Biochemist: How does a binder grip a surface where exposed hydrophobic side chains lie among charges and bare backbone groups? That is the problem at this site on the bacterial UPF0246 protein G3O08_03970.

The target sequence is MMILLSPAKTLDFESKSPMEEYSELLFPEKAEYLSGKLKKMSARKLKSMMDISEDLAQLNAKRYQDWSLPFNSKNAKQAVYAFQGDVYLGMEAENFSKTVMNYAQDHLRILSGLYGVLRPLDLMQPYRLEMGTKWVITPKTTSLYKYWKKALTTEIKGAIAATDSKFLLNLASQEYAKAIDFKQIEIPVIAPEFKEERGDKFQMISFFAKKARGMMAAYIVKNKISELEDLKGFDSEGYTFNERLSDIGKDKWVFTRKST

The starting minibinder is GVTAEEFNADYNKLAANYDKMNPDQKQYLEWVKKLFGDIASGKLTPEEAERNMREAIEALYMMIIQSQPPGSPERKAAEEKLALLKQ

Folding the sequences together gives this model.
Amino acid sequence: MMILLSPAKTLDFESKSPMEEYSELLFPEKAEYLSGKLKKMSARKLKSMMDISEDLAQLNAKRYQDWSLPFNSKNAKQAVYAFQGDVYLGMEAENFSKTVMNYAQDHLRILSGLYGVLRPLDLMQPYRLEMGTKWVITPKTTSLYKYWKKALTTEIKGAIAATDSKFLLNLASQEYAKAIDFKQIEIPVIAPEFKEERGDKFQMISFFAKKARGMMAAYIVKNKISELEDLKGFDSEGYTFNERLSDIGKDKWVFTRKST
Amino acid sequence: GVTAEEFNADYNKLAANYDKMNPDQKQYLEWVKKLFGDIASGKLTPEEAERNMREAIEALYMMIIQSQPPGSPERKAAEEKLALLKQ
Repeated sequence: MMILLSPAKTLDFESKSPMEEYSELLFPEKAEYLSGKLKKMSARKLKSMMDISEDLAQLNAKRYQDWSLPFNSKNAKQAVYAFQGDVYLGMEAENFSKTVMNYAQDHLRILSGLYGVLRPLDLMQPYRLEMGTKWVITPKTTSLYKYWKKALTTEIKGAIAATDSKFLLNLASQEYAKAIDFKQIEIPVIAPEFKEERGDKFQMISFFAKKARGMMAAYIVKNKISELEDLKGFDSEGYTFNERLSDIGKDKWVFTRKST
Repeated sequence: GVTAEEFNADYNKLAANYDKMNPDQKQYLEWVKKLFGDIASGKLTPEEAERNMREAIEALYMMIIQSQPPGSPERKAAEEKLALLKQ
């Protein structure tokens, strides 16, 4: 089963990586092209384009000044350990064995506005560039979606073929998933939903849903889940498959838990 | 771990900026408010109350980390509290 994940806005380059192994970027030249354009932007331009604070704009202006290939363990960190967001809190990749991480390297793909797509152990440098950023890169390339769509779709199809995956599990947000042309994906694409039961209502709560996506990814790679029916075994943090809210014929998979 | 006094202080500091929060942060504060009400009214078993409080603490310190610049004292303190919770 091939898995798509979102990146995180919050990064950790302060703590040591728990693993010495790493891999190189899938699209180093495409990342270098974008970084080179961002490097020429002032902090003021970055602030307005990315809709961020002055402090974040200054930080990211410096990040792009410092960004350079080649990457190594002294100037970069593996993506799965660098991202410090709700998904990555749920996944707890620092606790993966080497065997589990090798499986994850083949079956997890992390989407990124700068890097396109990252494997868990791909070295990355710190950055800020959301896939949905309103940026006219060139007159012909009017968005990051146009910049990435063909390259990412081809890469994901290749990864599906190389792993003989029967399903694509979309655990990425819509902002990031839009960078892939799912019409070209010839296997079922499933996007599980995670909801909290509160009284007699079911509600998606963003923090818990993102954490649950990370827990689902961990469940799959730890158990080498390859069959869609086996997703119903996911029970981390009290979640269970909810047949009443699901519609498998329309690829709607809903997991719920009692919240309060 | 994190004491009730520490959690309440940090929660109230975050809540004081409610109008400047994004929708996810507002959703969290409303969820915690309901949780406190359910605990006070005896609607939760001790086990349910403990699990929900652990998740509330985890979410609070993740949101503080996400709102603070790298290396800030506030972010570092929140990272330490989150690390203690995972032990």

Structural biologist: Each candidate mutates the baseline, meaning the best design so far. All the structures and binding outcomes here are computed predictions, not measurements.

Biochemist: Binder Met62, in helix 3, rests against target Gly85, Leu89 and Phe207. What does Met62Val do?

Structural biologist: It is expected to reduce affinity sharply. Valine keeps only Phe207, probably because it is too short to span the patch.

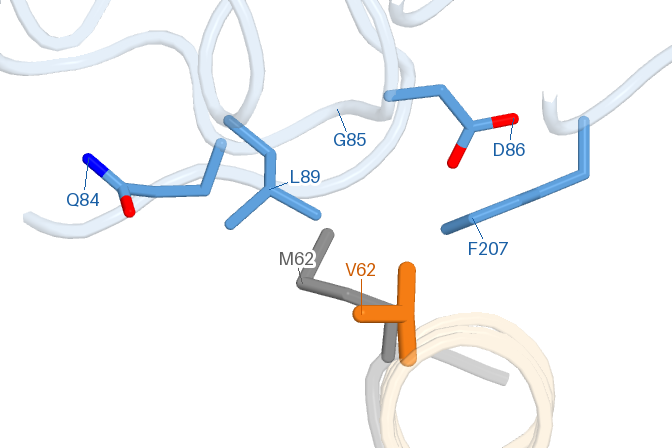
Met62Val near target Gly85, Leu89 and Phe207, with the old side chain gray, the new one orange and target residues blue. Only one of the repeated predictions is pictured each time, with dashes for its possible hydrogen bonds; the discussion ignores those that don't recur across predictions.

Biochemist: In helix 2, binder Lys34 lies against target Arg198 and hydrogen-bonds to target Thr260. And Lys34Ile?

Structural biologist: The calculation favors it, so it becomes the baseline. Isoleucine still touches Arg198, which gains a salt bridge to binder Asp38. Removing a neighboring positive charge plausibly helps.

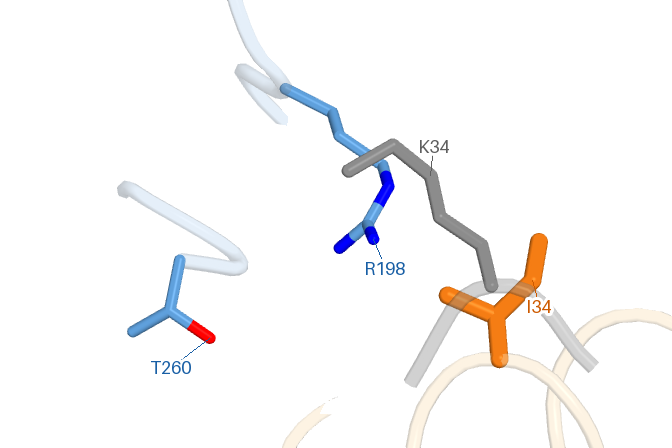
Lys34Ile beside target Arg198 and Thr260.

Biochemist: Binder Glu58, in helix 3, touches target Leu89 and pairs with target Lys211. What about Glu58Gln?

Structural biologist: Predicted affinity is about unchanged, and the baseline stays. Glutamine meets target Phe207 and hydrogen-bonds to Lys211, so a neutral partner apparently suffices.

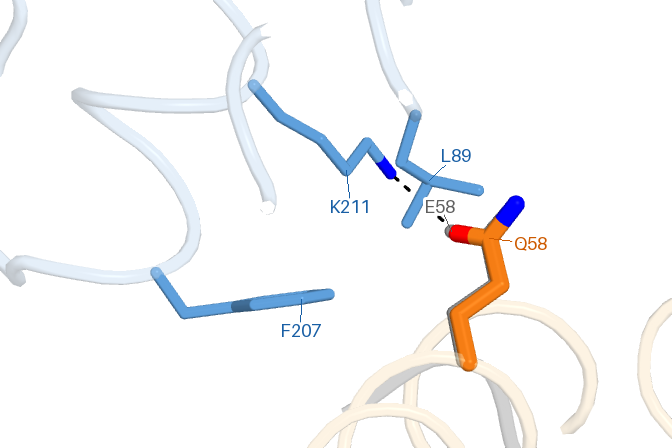
Glu58Gln with target Leu89, Phe207 and Lys211.

Biochemist: Binder Gln27, in helix 2, touches target Ile205 and hydrogen-bonds to the backbone of target Met204 and Ser206. How does Gln27Phe fare?

Structural biologist: It is strongly disfavored by the calculation. The ring retains Ile205 but cannot make those hydrogen bonds, likely leaving target backbone unsatisfied.

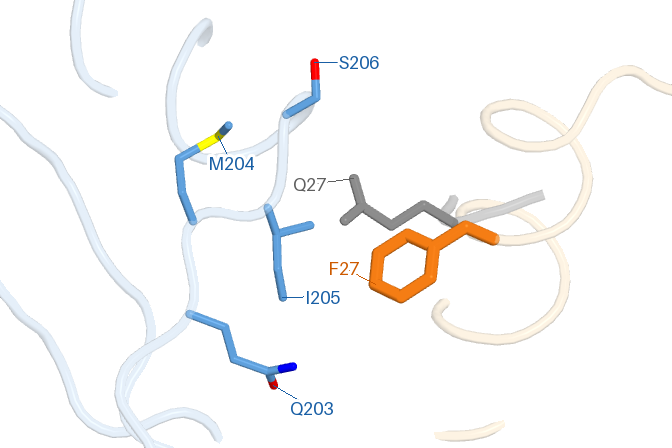
Gln27Phe beside target Met204, Ile205 and Ser206.

Biochemist: In helix 4, binder Arg75 hydrogen-bonds to target Gln84 and the backbone of target Leu11. What follows from Arg75Glu?

Structural biologist: A large reduction in affinity is expected. The binder docks differently, with glutamate forming a salt bridge to target Arg198. Losing the hydrogen-bond donor may release the original anchorage.

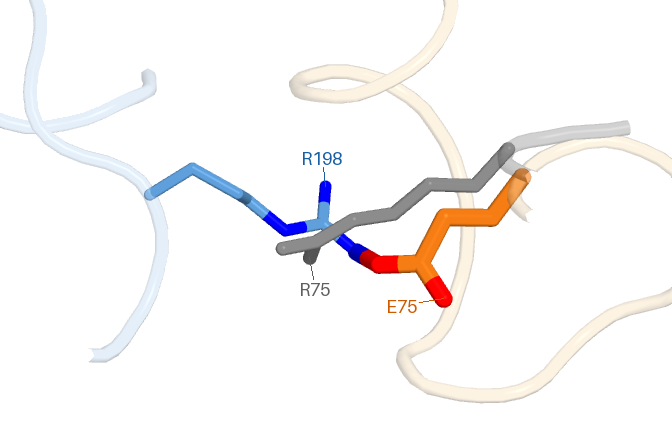
Arg75Glu near target Arg198, with the old binder laid onto the new pose.

Biochemist: Back at binder Gln27, with its bonds to the target backbone, what about Gln27Glu?

Structural biologist: This mutation is expected to enhance affinity and is carried forward. Glutamate keeps target Ile205 and the backbone bond to target Ser206, suggesting that an acceptor is what matters. Binder Leu35 and Arg51 also gain contacts with target Phe208 and Glu237, respectively, which may contribute.

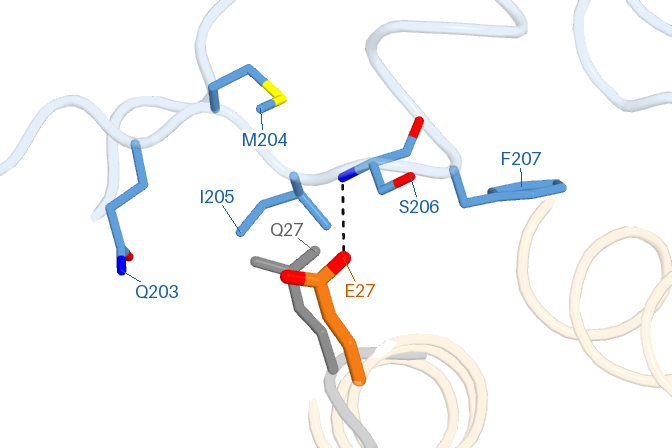
Gln27Glu beside target Met204, Ile205 and Ser206.

Biochemist: Binder Gln68 sits in a loop, without lasting target contact. Does Gln68Glu matter?

Structural biologist: The calculation is essentially indifferent, so glutamine stays. Glutamate finds no partner either, presumably explaining the tie.

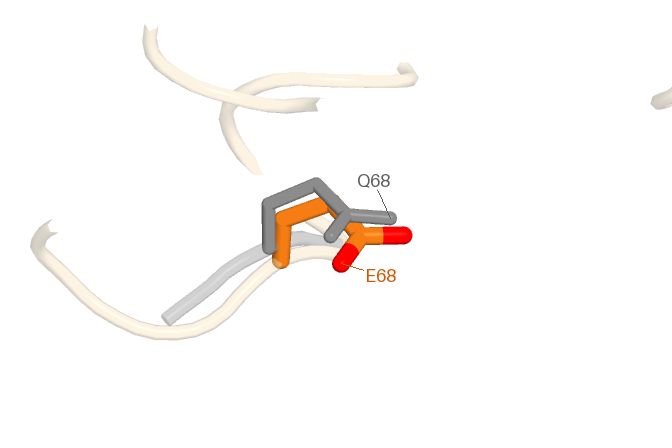
Gln68Glu, with no target residue close enough to draw.

Biochemist: Binder Gln66, in helix 3, hydrogen-bonds to target Asp86. And Gln66Leu?

Structural biologist: The calculation heavily disfavors it. No reliable binding arrangement emerges, so new contacts cannot be described. Leucine's inability to bond with the carboxylate is a plausible cause.

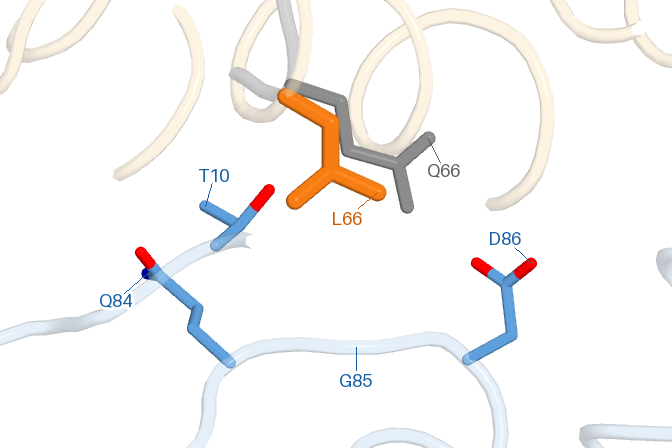
Gln66Leu laid onto the earlier design's pose, near target Gln84, Gly85 and Asp86.

Biochemist: What if Arg75Ser replaces the binder arginine that links target Leu11 and Gln84?

Structural biologist: That is expected to reduce affinity greatly. Serine makes no persistent contact, probably for lack of reach, and binder Glu79 also loses its bond to Gln84.

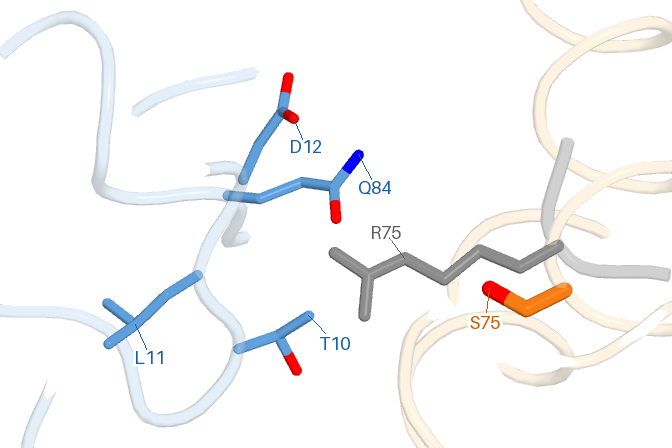
Arg75Ser near target Leu11 and Gln84.

Biochemist: Binder Asp24, in helix 2, now only grazes target Ser206. How about Asp24Gly?

Structural biologist: It is strongly disfavored by the calculation, which so faint a contact does not explain. Glycine has no stable partner and may loosen the helix; binder Tyr28 loses its hold on target Asp86 and Phe207.

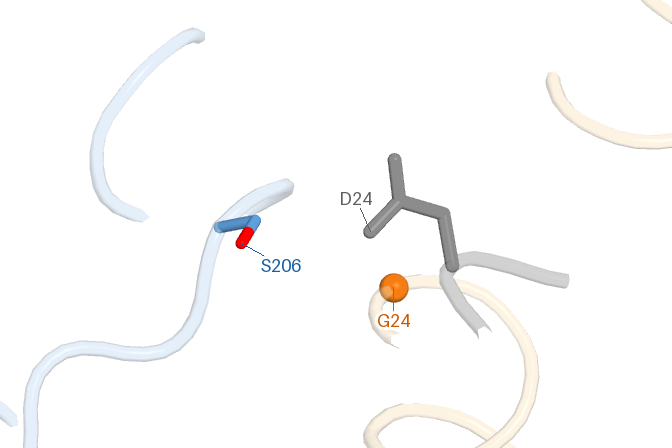
Asp24Gly near target Ser206.

Biochemist: Binder Glu58 currently touches target Leu89 and Phe207 and pairs with target Lys211. What does Glu58Ala do?

Structural biologist: It is expected to reduce affinity. Alanine retains only Phe207. Since glutamine is tolerated, the loss probably reflects reach and hydrogen bonding more than charge.

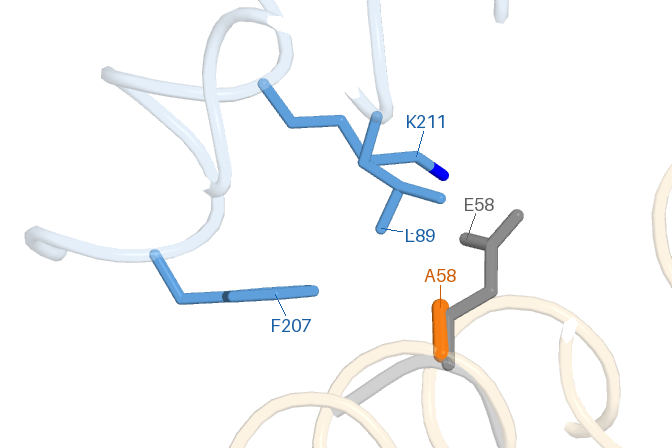
Glu58Ala with target Leu89, Phe207 and Lys211.

Biochemist: In helix 3, binder Arg51 hydrogen-bonds to the backbone of target Glu237 and Lys258, close to the like charge of target Arg257. And Arg51Trp?

Structural biologist: The calculation disfavors this candidate by a wide margin. Tryptophan leans on Arg257 but loses the backbone bonds, which seem to outweigh any relief from repulsion.

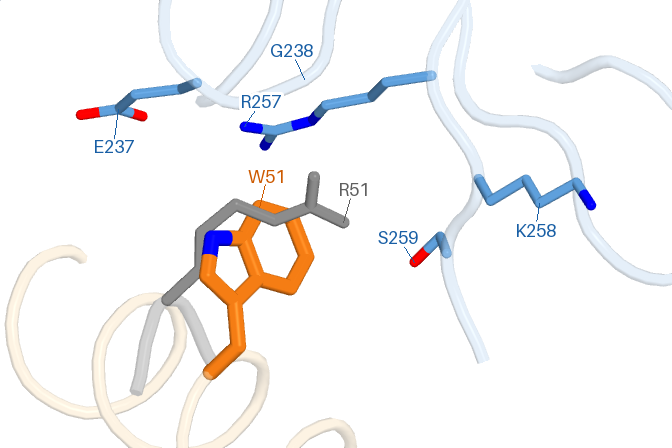
Arg51Trp among target Glu237, Arg257 and Lys258.

Biochemist: Binder Trp31, in helix 2, nestles among target Arg198, Ile205, Phe208 and Ser259. What about Trp31Phe?

Structural biologist: Reduced affinity is expected. Phenylalanine touches the same residues, but binder Leu35 loses Phe208. The smaller ring may fill the space less well.

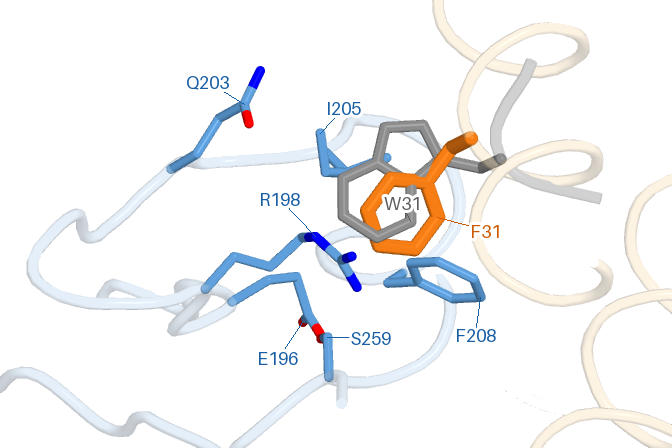
Trp31Phe among target Arg198, Ile205, Phe208 and Ser259.

Biochemist: How does Arg75Tyr fare, given the binder arginine's bonds to target Leu11 and Gln84?

Structural biologist: It is expected to reduce affinity steeply. Tyrosine touches target Thr10 and keeps the Leu11 backbone bond but misses Gln84. Arginine's ability to bridge both may be what every replacement lacks.

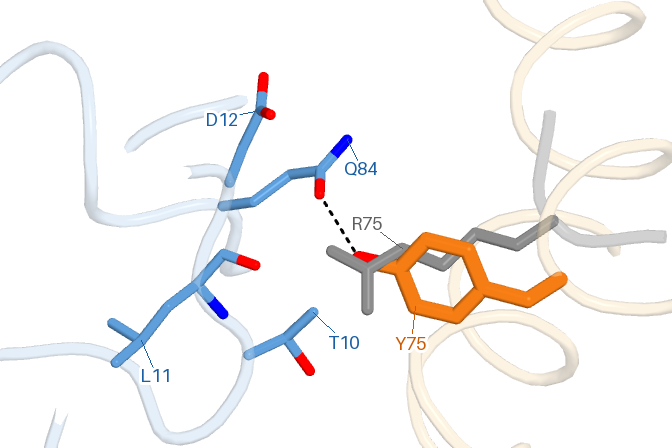
Arg75Tyr near target Thr10, Leu11 and Gln84.

Biochemist: Binder Glu48, in helix 3, just brushes target Thr260. What does Glu48Leu do?

Structural biologist: It is favored by the calculation and joins the baseline. Leucine settles against Thr260, and binder Arg51 against target Arg257. A nonpolar side chain likely fits this edge more snugly.

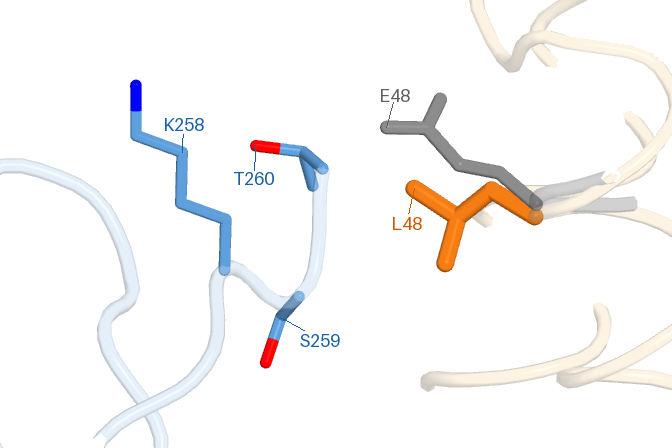
Glu48Leu beside target Lys258, Ser259 and Thr260.

Biochemist: Binder Glu79, in helix 4, hydrogen-bonds to target Gln84. And Glu79Val?

Structural biologist: Expected affinity holds about level, so the baseline stands. Valine scarcely reaches Gln84, but binder Ile65 now touches it, perhaps compensating.

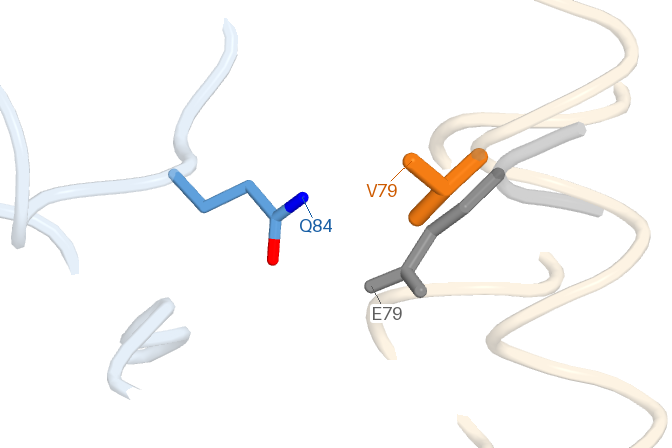
Glu79Val near target Gln84.

Biochemist: Binder Glu55, in helix 3, touches target Phe208 and forms salt bridges with target Lys211 and Arg257, though target Glu237 is close. What about Glu55Leu?

Structural biologist: The calculation disfavors it. Leucine preserves the Phe208 contact, so the missing salt bridges are the likely cost.

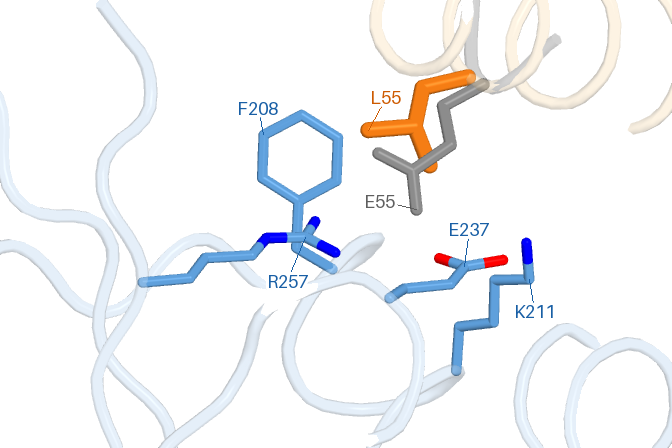
Glu55Leu among target Phe208, Lys211, Glu237 and Arg257.

Biochemist: Which design comes out best overall?

Structural biologist: The one carrying Gln27Glu/Lys34Ile/Glu48Leu. Together these mutations are expected to enhance affinity greatly over the start, and the interface is confidently predicted.

Its sequence is GVTAEEFNADYNKLAANYDKMNPDQKEYLEWVKILFGDIASGKLTPELAERNMREAIEALYMMIIQSQPPGSPERKAAEEKLALLKQ

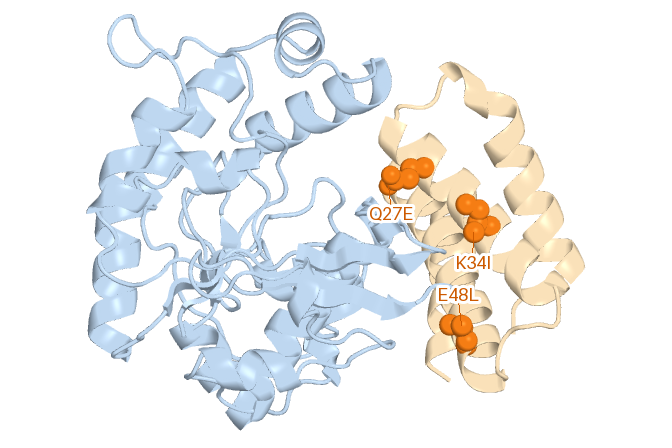
The final complex, with the target pale blue, the binder pale orange and the side chains of Gln27Glu/Lys34Ile/Glu48Leu as orange spheres.

Biochemist: So what does this target want from a binder?

Structural biologist: The predictions favor a well-filled hydrophobic center, with the large ring of binder Trp31 on target Ile205 and Phe208, and the long binder Met62 across target Gly85, Leu89 and Phe207. At the edge, they prefer nonpolar binder Ile34 and Leu48 to the original charged residues.

Around that center, they favor matched polar groups. Binder Glu27 accepts a backbone hydrogen bond, while binder Arg51 and Arg75 reach backbone in other parts of the target. Binder Gln66 serves target Asp86, binder Glu55 pairs with target Lys211 and Arg257, and binder position 58 takes glutamate or glutamine.

They argue against shrinking the central side chains, trading these polar anchors for hydrophobic ones, or putting glycine at binder position 24 in helix 2. Binder positions 68 and 79 look more forgiving, though each has only one substitution to judge by.